# A minibinder along a strand of uracil-DNA glycosylase

The surface covered by this 66-residue minibinder centred on a β-strand of Helcococcus uracil-DNA glycosylase, with loops at either end and helices nearby. The binder laid its second strand alongside the target's and rested its first helix next to the pair. All structures and binding effects here are model predictions, not experimental findings.

Target sequence: MIGNEWDIVLKDIFDSEEFNIFMNNIYMDYENFDVYPKREDIFKAFELTDYSDVKIVILGQDPYHQRGQANGLAFSVNKGVKMPPSLRNIFKEIKEDLGIVNTNTDLTNWANQGILLLNTVLTVKDSKPKSYANTYWNKFTDKVISRVSKKGNIIFLLWGNDAINKSRLICENNYILTSTHPSPLSAYRGFLGCRHFSKANNILVDLNKDIIDWSTNENNN

Starting binder: MIVIVDILFSKLHDVLSQLPSDFVVEITRTGGMGIMRLIFWVPGDNEREIEESLRDLRRVLRDVYR

Predicted structure:
């Protein structure tokens, strides 16, 4: 299914009738509607961040719903796409926290370092936000969160009430950092000033793990 | 304002779900005995707002541990 350790970890799910019926319906919707991200990018977060490599989980909601935006990674858009407001606030906080200025909106570099950029809903219909909310996607991603948390020593960044409610799935041998959502509607009430990027790196140091380079720029000077 | 509280892991979700979302919270282990350490950055731009937020925090903790 994915082509890595996720195929073993999630084998019972990928082999289940419920998952396969749901995915058949999703693939039919790709034929009949404009659905995002591209079909080949639905599971991009799992392709880029293998199960054994996960250090940090960042939860998003559903993909960006306008053509050309979503690339399969939470909060990420392809390079050259206008920076979404929530991502602008994330980059603003990284600058205040670490002094790093990010201009590349594709978060692939984070995924390659062990950050699972996981939307809780993996598809969206064009211009219809939350069009797949409260579907099997939520059951699927709840199972992913639970199984990742069983590894232990994982850092969960939970931004906003919907993400924070997923704390019910997280085993005790993990780290949780919460704040408001980075949306302009809420970021000023907690997300800005939260310092989650330096705090995550401090935890990784305590765990004797390599820290995250929160830069998104490939050719940094 | 920073407030540090140790709670049972079994109570963690109840605390987080009842707490106003403008609290910034860091949750860490205290040594693997089912006790979690919560570090709260209490919201408020003035003494009145901070005091109100502290009352909210105390109420949530009391209700969860009732």
């Amino acid at each position: 299914m994915i082509g890595n350790e996720w195929d073993i970890v999630l084998k019972d799910i990928f082999d289940s009738e419920e998952f396969n019926i749901f995915m058949n319906n999703i693939y039919m919707d790709y034929e009949n509607f404009d659905v995002y991200p591209k079909r080949e990018d639905i599971f991009k977060a799992f392709e880029l961040t293998d199960y054994s490599d996960v250090k940090i989980v960042i939860l998003g909601q559903d993909p960006y719903h306008q053509r050309g935006q979503a690339n399969g990674l939470a909060f990420s858009v392809n390079k050259g796409v206008k920076m979404p407001p929530s991502l602008r606030n994330i980059f603003k906080e990284i600058k205040e926290d670490l002094g790093i200025v990010n201009t590349n909106t594709d978060l692939t570099n984070w995924a390659n370092q062990g950050i699972l950029l996981l939307n809780t809903v993996l598809t969206v219909k064009d211009s219809k936000p939350k069009s797949y909310a409260n579907t099997y996607w939520n059951k699927f991603t709840d199972k992913v969160i639970s199984r990742v948390s069983k590894k232990g020593n994982i850092i969960f960044l939970l931004w906003g009430n919907d993400a924070i409610n997923k704390s019910r799935l997280i085993c005790e041998n993990n780290y949780i950092l919460t704040s408001t959502h980075p949306s302009p509607l809420s970021a000023y009430r907690g997300f800005l000033g939260c310092r989650h990027f330096s705090k995550a790196n401090n935890i990784l140091v305590d765990l004797n793990k390599d820290i995250i380079d929160w830069s998104t720029n490939e050719n940094n000077n | 304002m920073i407030v540090i509280v140790d709670i049972l892991f079994s109570k963690l979700h109840d605390v987080l779900s009842q707490l106003p979302s403008d609290f910034v919270v860091e949750i860490t282990r205290t040594g693997g005995m089912g006790i979690m350490r919560l570090i709260f950055w209490v919201p408020g731009d003035n003494e009145r707002e901070i005091e109100e937020s502290l009352r909210d925090l105390r109420r949530v903790l009391r209700d969860v541990y009732r």

Each design was made from the baseline, meaning the best design up to that point, and compared with it. Residues with three-digit numbers belong to the target, and all others to the binder.

## The helix and the paired strand

F9H+V25L changed the helix residue F9, which lay against the target's C171 and E172, and the strand residue V25, whose backbone hydrogen-bonded to T178. This design was predicted to be a far worse binder than the baseline. It had no reliable placement on the target, and the loss could not be assigned to either mutation.

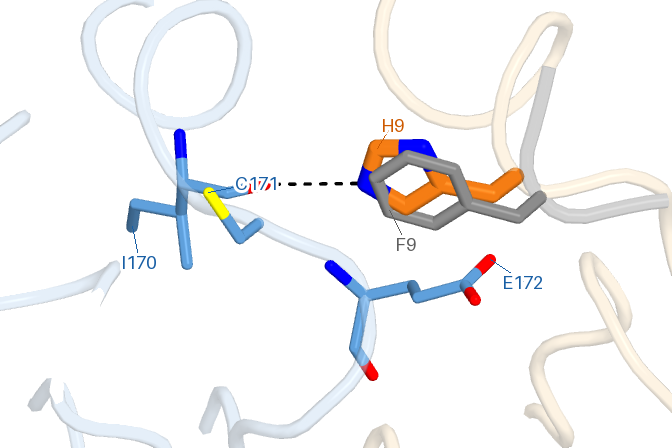
F9H beside target residues I170, C171 and E172, with the old side chain in gray, the new one in orange and the target's residues in blue. Here and below, any dashes link polar atoms that lie close in one sampled model; the text counts only contacts that most of the models share.

L16Y replaced a helix leucine that only grazed I164 and S167. The variant was modelled as engaging the target far less strongly than the baseline did. Its position was uncertain, but one plausible explanation is that tyrosine was too bulky for the leucine's space.

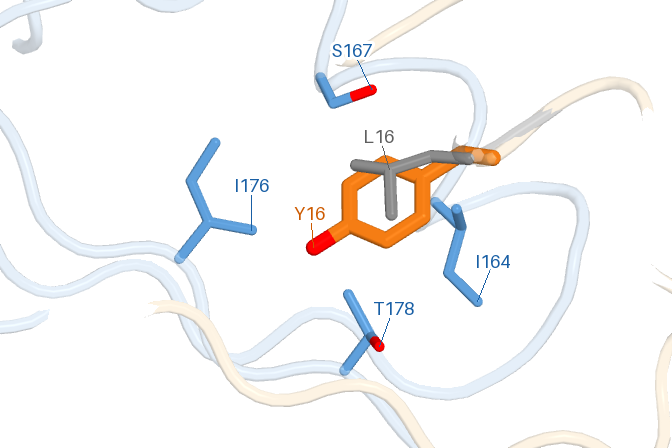
L16Y with target residues I164, S167, I176 and T178.

H13T+V25N altered H13, which touched N165 and R168 and hydrogen-bonded to S167, along with V25, the backbone partner of T178. The pair greatly weakened predicted binding, and no convincing bound arrangement emerged. Asparagine suits β-strands less well than valine, which may have contributed.

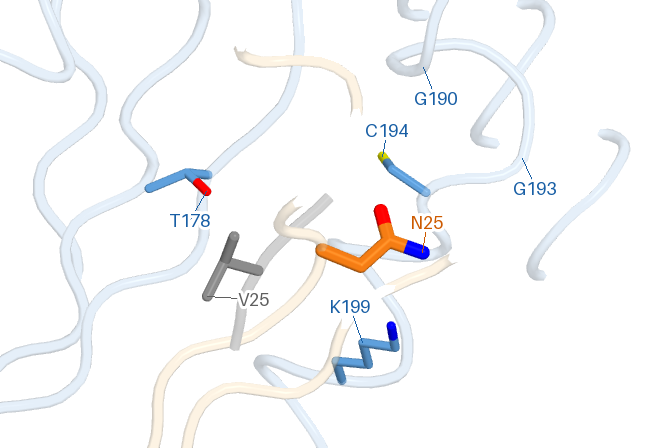
V25N with target residues T178, G190, C194 and K199.

H13T alone removed the same histidine from beside N165, S167 and R168. This design was computed to be a worse binder than the baseline, again without a dependable placement. Threonine was probably too short to reach the histidine's partners. The loss was smaller than with H13T+V25N, suggesting that V25N had carried its own cost.

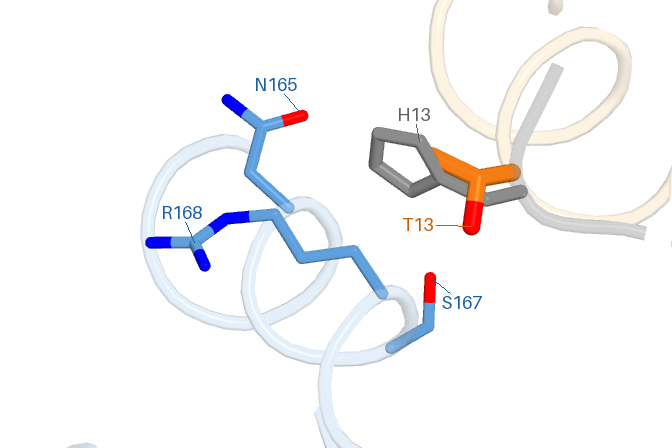
H13T with target residues N165, S167 and R168.

## Around the target's E172 loop and adjoining strand

I27K+M33P changed I27, which lay against I176 and paired with its backbone, and M33, a loop residue with no lasting target contact. The variant was predicted to engage the target more strongly, and it became the baseline. K27 kept both interactions with I176 and added hydrogen bonds to the backbone of E172 and N174, while P33 brushed E172. Elsewhere, H13 and S21 gained bonds to the backbones of R168 and T180, respectively, and R29 lost its bond to N153. Lysine's amine suits exposed carbonyls, making K27 a likely contributor, though the mutations were not separated.

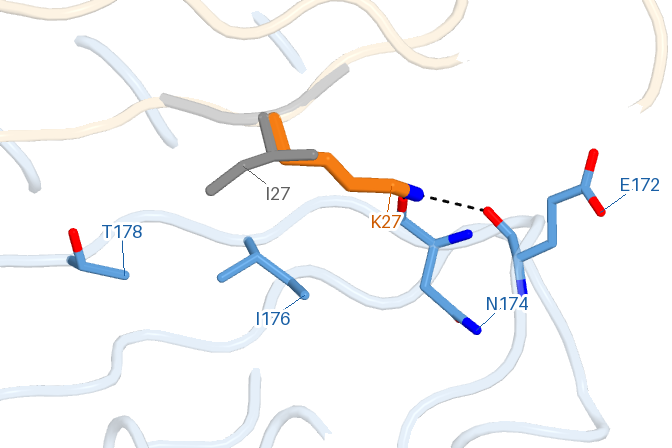
I27K with target residues E172, N174, I176 and T178.

L16S shortened the leucine that now sat lightly against I164, S167, I176 and T178. It sharply weakened modelled binding and left the binder's position unresolved. With both a larger and a smaller replacement faring poorly, leucine may have supplied a hydrophobic fit that mattered more than its faint contacts implied.

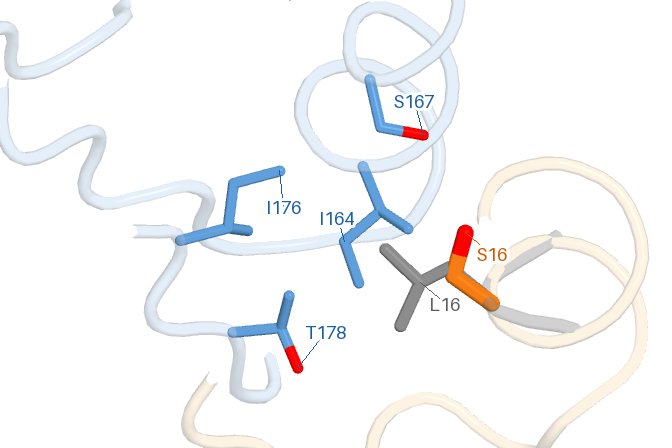
L16S laid onto the earlier design's pose, with target residues I164, S167, I176 and T178.

E26Y replaced a strand glutamate that rested on L177. The result was a worse predicted binder than the baseline. It sat differently on the target, with Y26 hydrogen-bonding to N173 and contacting N173, N174 and Y175. Those contacts apparently did not make up for leaving the original arrangement.

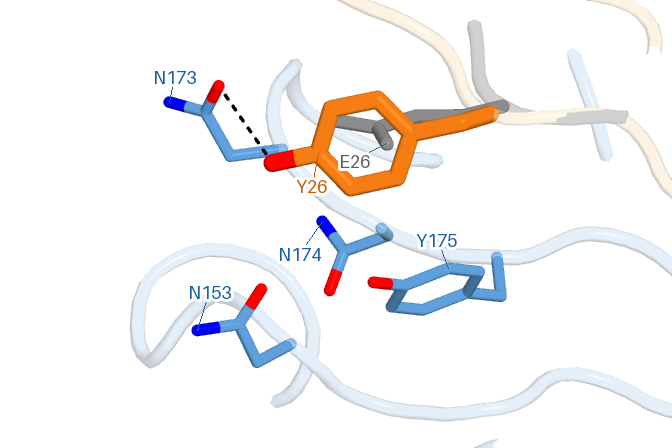
E26Y with the old binder laid onto the new pose, near target residues N153, N173, N174 and Y175.

F9H, this time alone, swapped the ring lying against C171 and E172. The variant was expected to engage the target less strongly than the baseline did. H9 still touched E172 but lost C171, while R29 regained its bond to N153. A smaller, more polar ring probably covered the cysteine less well.

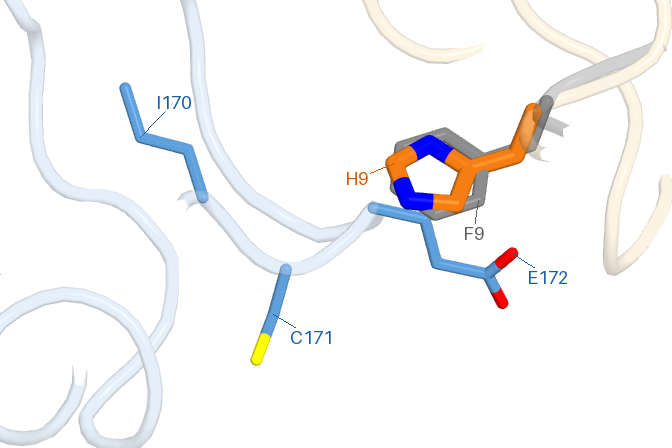
F9H with target residues I170, C171 and E172.

R29P replaced a strand arginine that hydrogen-bonded to N173. It strengthened predicted binding and was carried forward. P29 nestled against N173, N174 and Y175. Proline often disrupts strands, but here, beyond the residues that paired with the target's backbone, its compact ring may have offered a close fit and useful rigidity.

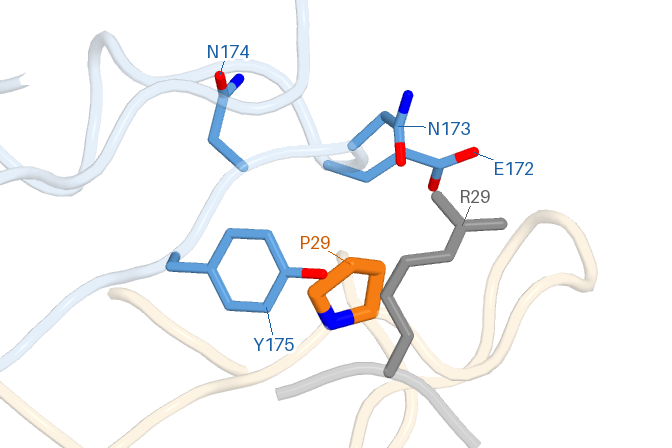
R29P with target residues E172, N173, N174 and Y175.

F9E put an acid in place of the phenyl ring on C171 and E172. This design was modelled as a worse binder than the baseline. E9 made no lasting contact and the binder shifted, with H13 losing S167 and R168 and meeting I164 instead. Loss of the nonpolar ring was a likely cause, perhaps compounded by repulsion from E172.

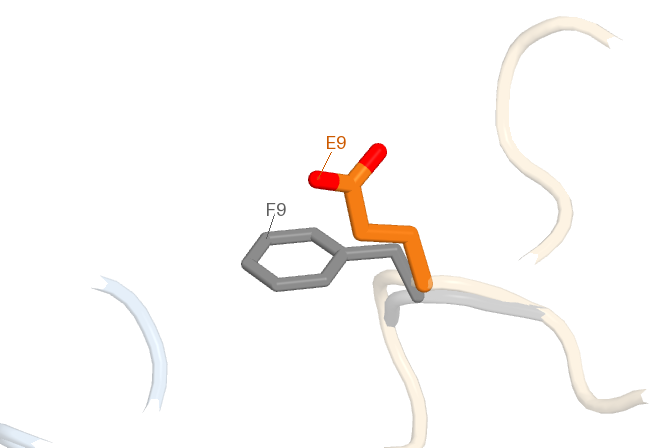
F9E with the old binder laid onto the new pose.

F9V put a small hydrophobic residue at the same spot by C171 and E172. Its computed engagement was far weaker than the baseline's, and it could not be placed with confidence. Hydrophobicity alone seemed insufficient, as valine lacks phenylalanine's reach and is less comfortable in a helix.

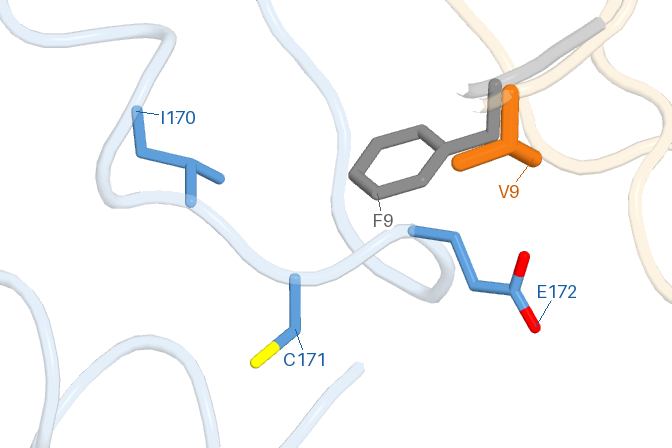
F9V with target residues I170, C171 and E172.

P29R+P33E exchanged two prolines, the first lying against N173, N174 and Y175 and the second grazing E172. Together they weakened predicted binding. R29 found no steady partner, T28 lost its contact with Y175, and E33 still only brushed E172. The lost packing pointed toward position 29, although an acid near E172 could also have hurt.

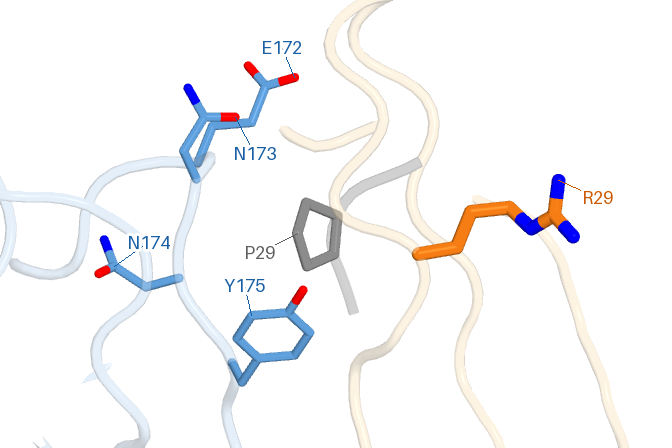
P29R with target residues E172, N173, N174 and Y175.

## The target's R189 loop

V24W+V25S changed V24, which sat against S179, G190 and C194, and V25, which paired with T178. The variant was a far worse binder in the prediction. Yet W24 kept the valine's partners, reached G193 and bonded to the G190 backbone, while S25 kept the pairing and added a bond to T178. D22 did lose its contact and salt bridge with R189, but the contacts did not readily explain so large a drop.

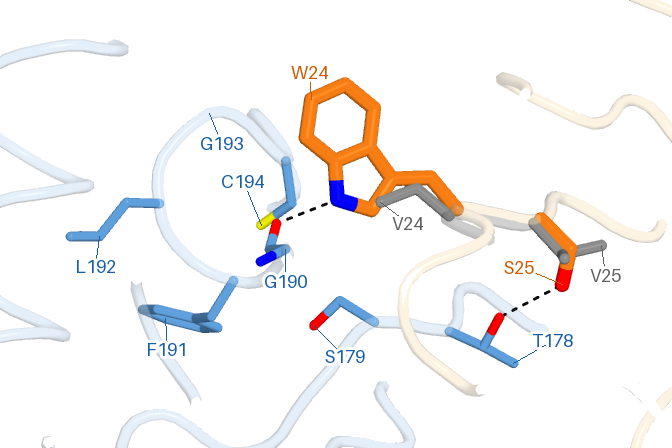
V24W+V25S with target residues including T178, S179, G190, G193 and C194.

D22G removed the loop aspartate that leaned on R189 and formed that salt bridge. The variant was predicted to engage the target more strongly and became the baseline. G22 only skimmed T180, R189 and G190. L16 settled against I164 and T178, while S21 let go of T180 and H13 lost its bond to S167. Glycine may have allowed a more relaxed loop shape, worth more than the salt bridge.

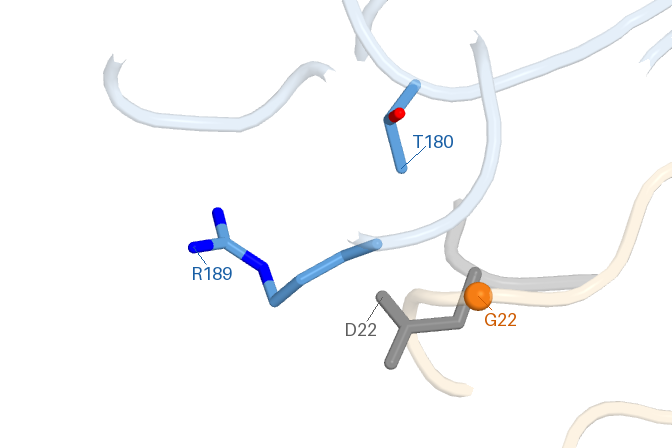
D22G with target residues T180 and R189.

## The E172 loop and the flanks of the site

F9R brought a long, positive side chain to the phenylalanine's place on C171 and E172. It greatly weakened computed binding. The binder adopted a different orientation, and R9 held no steady contact, even with the oppositely charged E172. The site appeared to prefer a flat, nonpolar face to either charge.

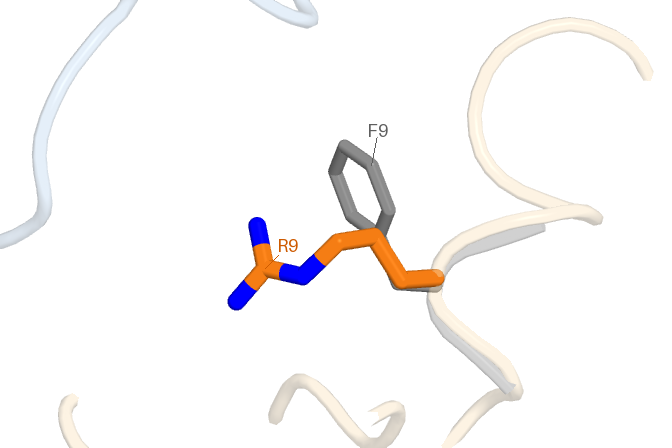
F9R with the old binder laid onto the new pose.

G32I+M36V altered a loop glycine and a methionine in the third strand, neither in regular contact with the target. This design was a better predicted binder, and both mutations joined the baseline. V36 rested against E172, I32 grazed it, and H13 recovered its bond to S167, though L16 eased away from I164. Extra packing around E172 may have helped, as may valine's preference for strands, but neither mutation was tested alone.

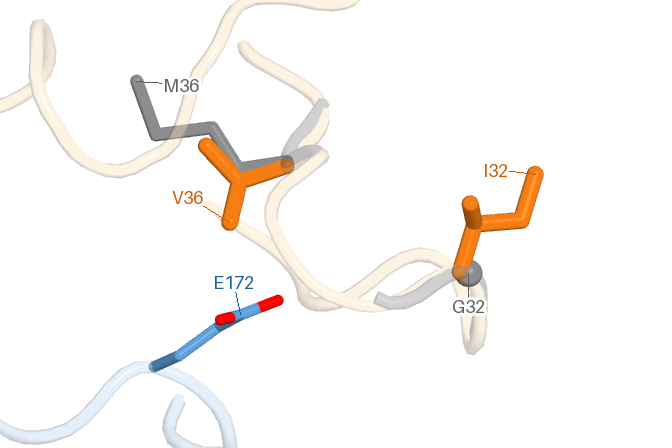
G32I+M36V with target residue E172.

F9E+S21T changed the ring on C171 and E172 together with a loop serine that now hydrogen-bonded to R189. The variant was modelled as engaging the target far less strongly than the baseline did. E9 lay near the like charge of E172, while T21 bonded to the G190 backbone and touched C194. The binder shifted, V24 lost G190 and C194, and V25 lost its backbone pairing with T178. Repulsion and the disturbed strand probably both contributed.

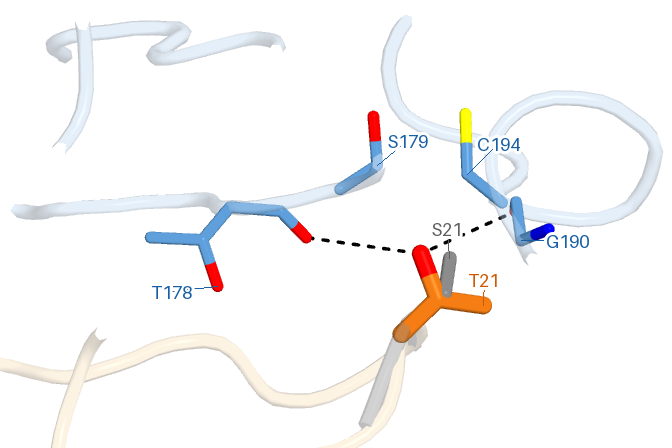
S21T with the old binder laid onto the new pose, near target residues T178, S179, G190 and C194.

K27L+W41Y replaced the lysine that contacted I176 and bonded to the E172 and N174 backbone, plus a third-strand tryptophan lying on K199. The pair weakened predicted binding by a wide margin. L27 kept its interactions with I176 but could not make the loop bonds, Y41 hardly reached K199, and V36 lost E172. This was consistent with a role for the lysine's amine, although the smaller ring at position 41 may have shared responsibility.

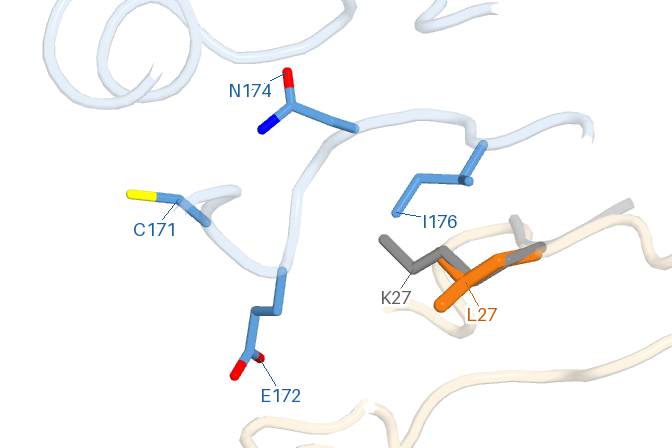
K27L with target residues C171, E172, N174 and I176.

## The whole interface

The best design overall was the one produced by G32I+M36V. It carried D22G+I27K+R29P+G32I+M33P+M36V and was predicted to bind far better than the start, with a confidently modelled interface.

Final binder: MIVIVDILFSKLHDVLSQLPSGFVVEKTPTGIPGIVRLIFWVPGDNEREIEESLRDLRRVLRDVYR

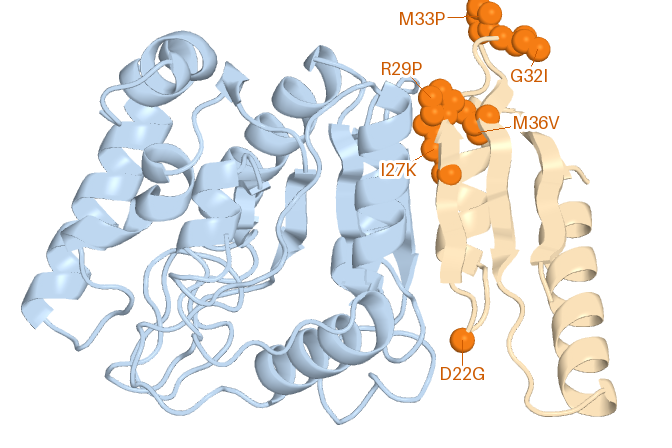
The final complex, with the target in pale blue, the binder in pale orange and side chains that differ from the start as orange spheres.

The predictions favored a binder strand paired with the target's I176 and T178 through the backbone at positions 27 and 25. Along it, they preferred valines at 24 and 25, glutamate over tyrosine at 26, a lysine at 27 to reach the backbone of E172 and N174, and proline at 29 against N173 and Y175. On the helix, they favored phenylalanine at 9 over C171 and E172, histidine at 13 to bond with S167, and a medium-sized hydrophobic leucine at 16.

Around the edges, the preferred residues were a flexible glycine at 22, whose backbone bonded to R189 in the final model, nonpolar I32, P33 and V36 near E172, and tryptophan at 41 on K199. The evidence for positions 24, 25, 27, 32, 33, 36 and 41 came only from paired mutations, so it is less certain.

The predictions argued against small, polar or charged replacements for F9, shortening H13, putting tyrosine or serine at 16, and combining a bulky residue at 24 with a polar one at 25.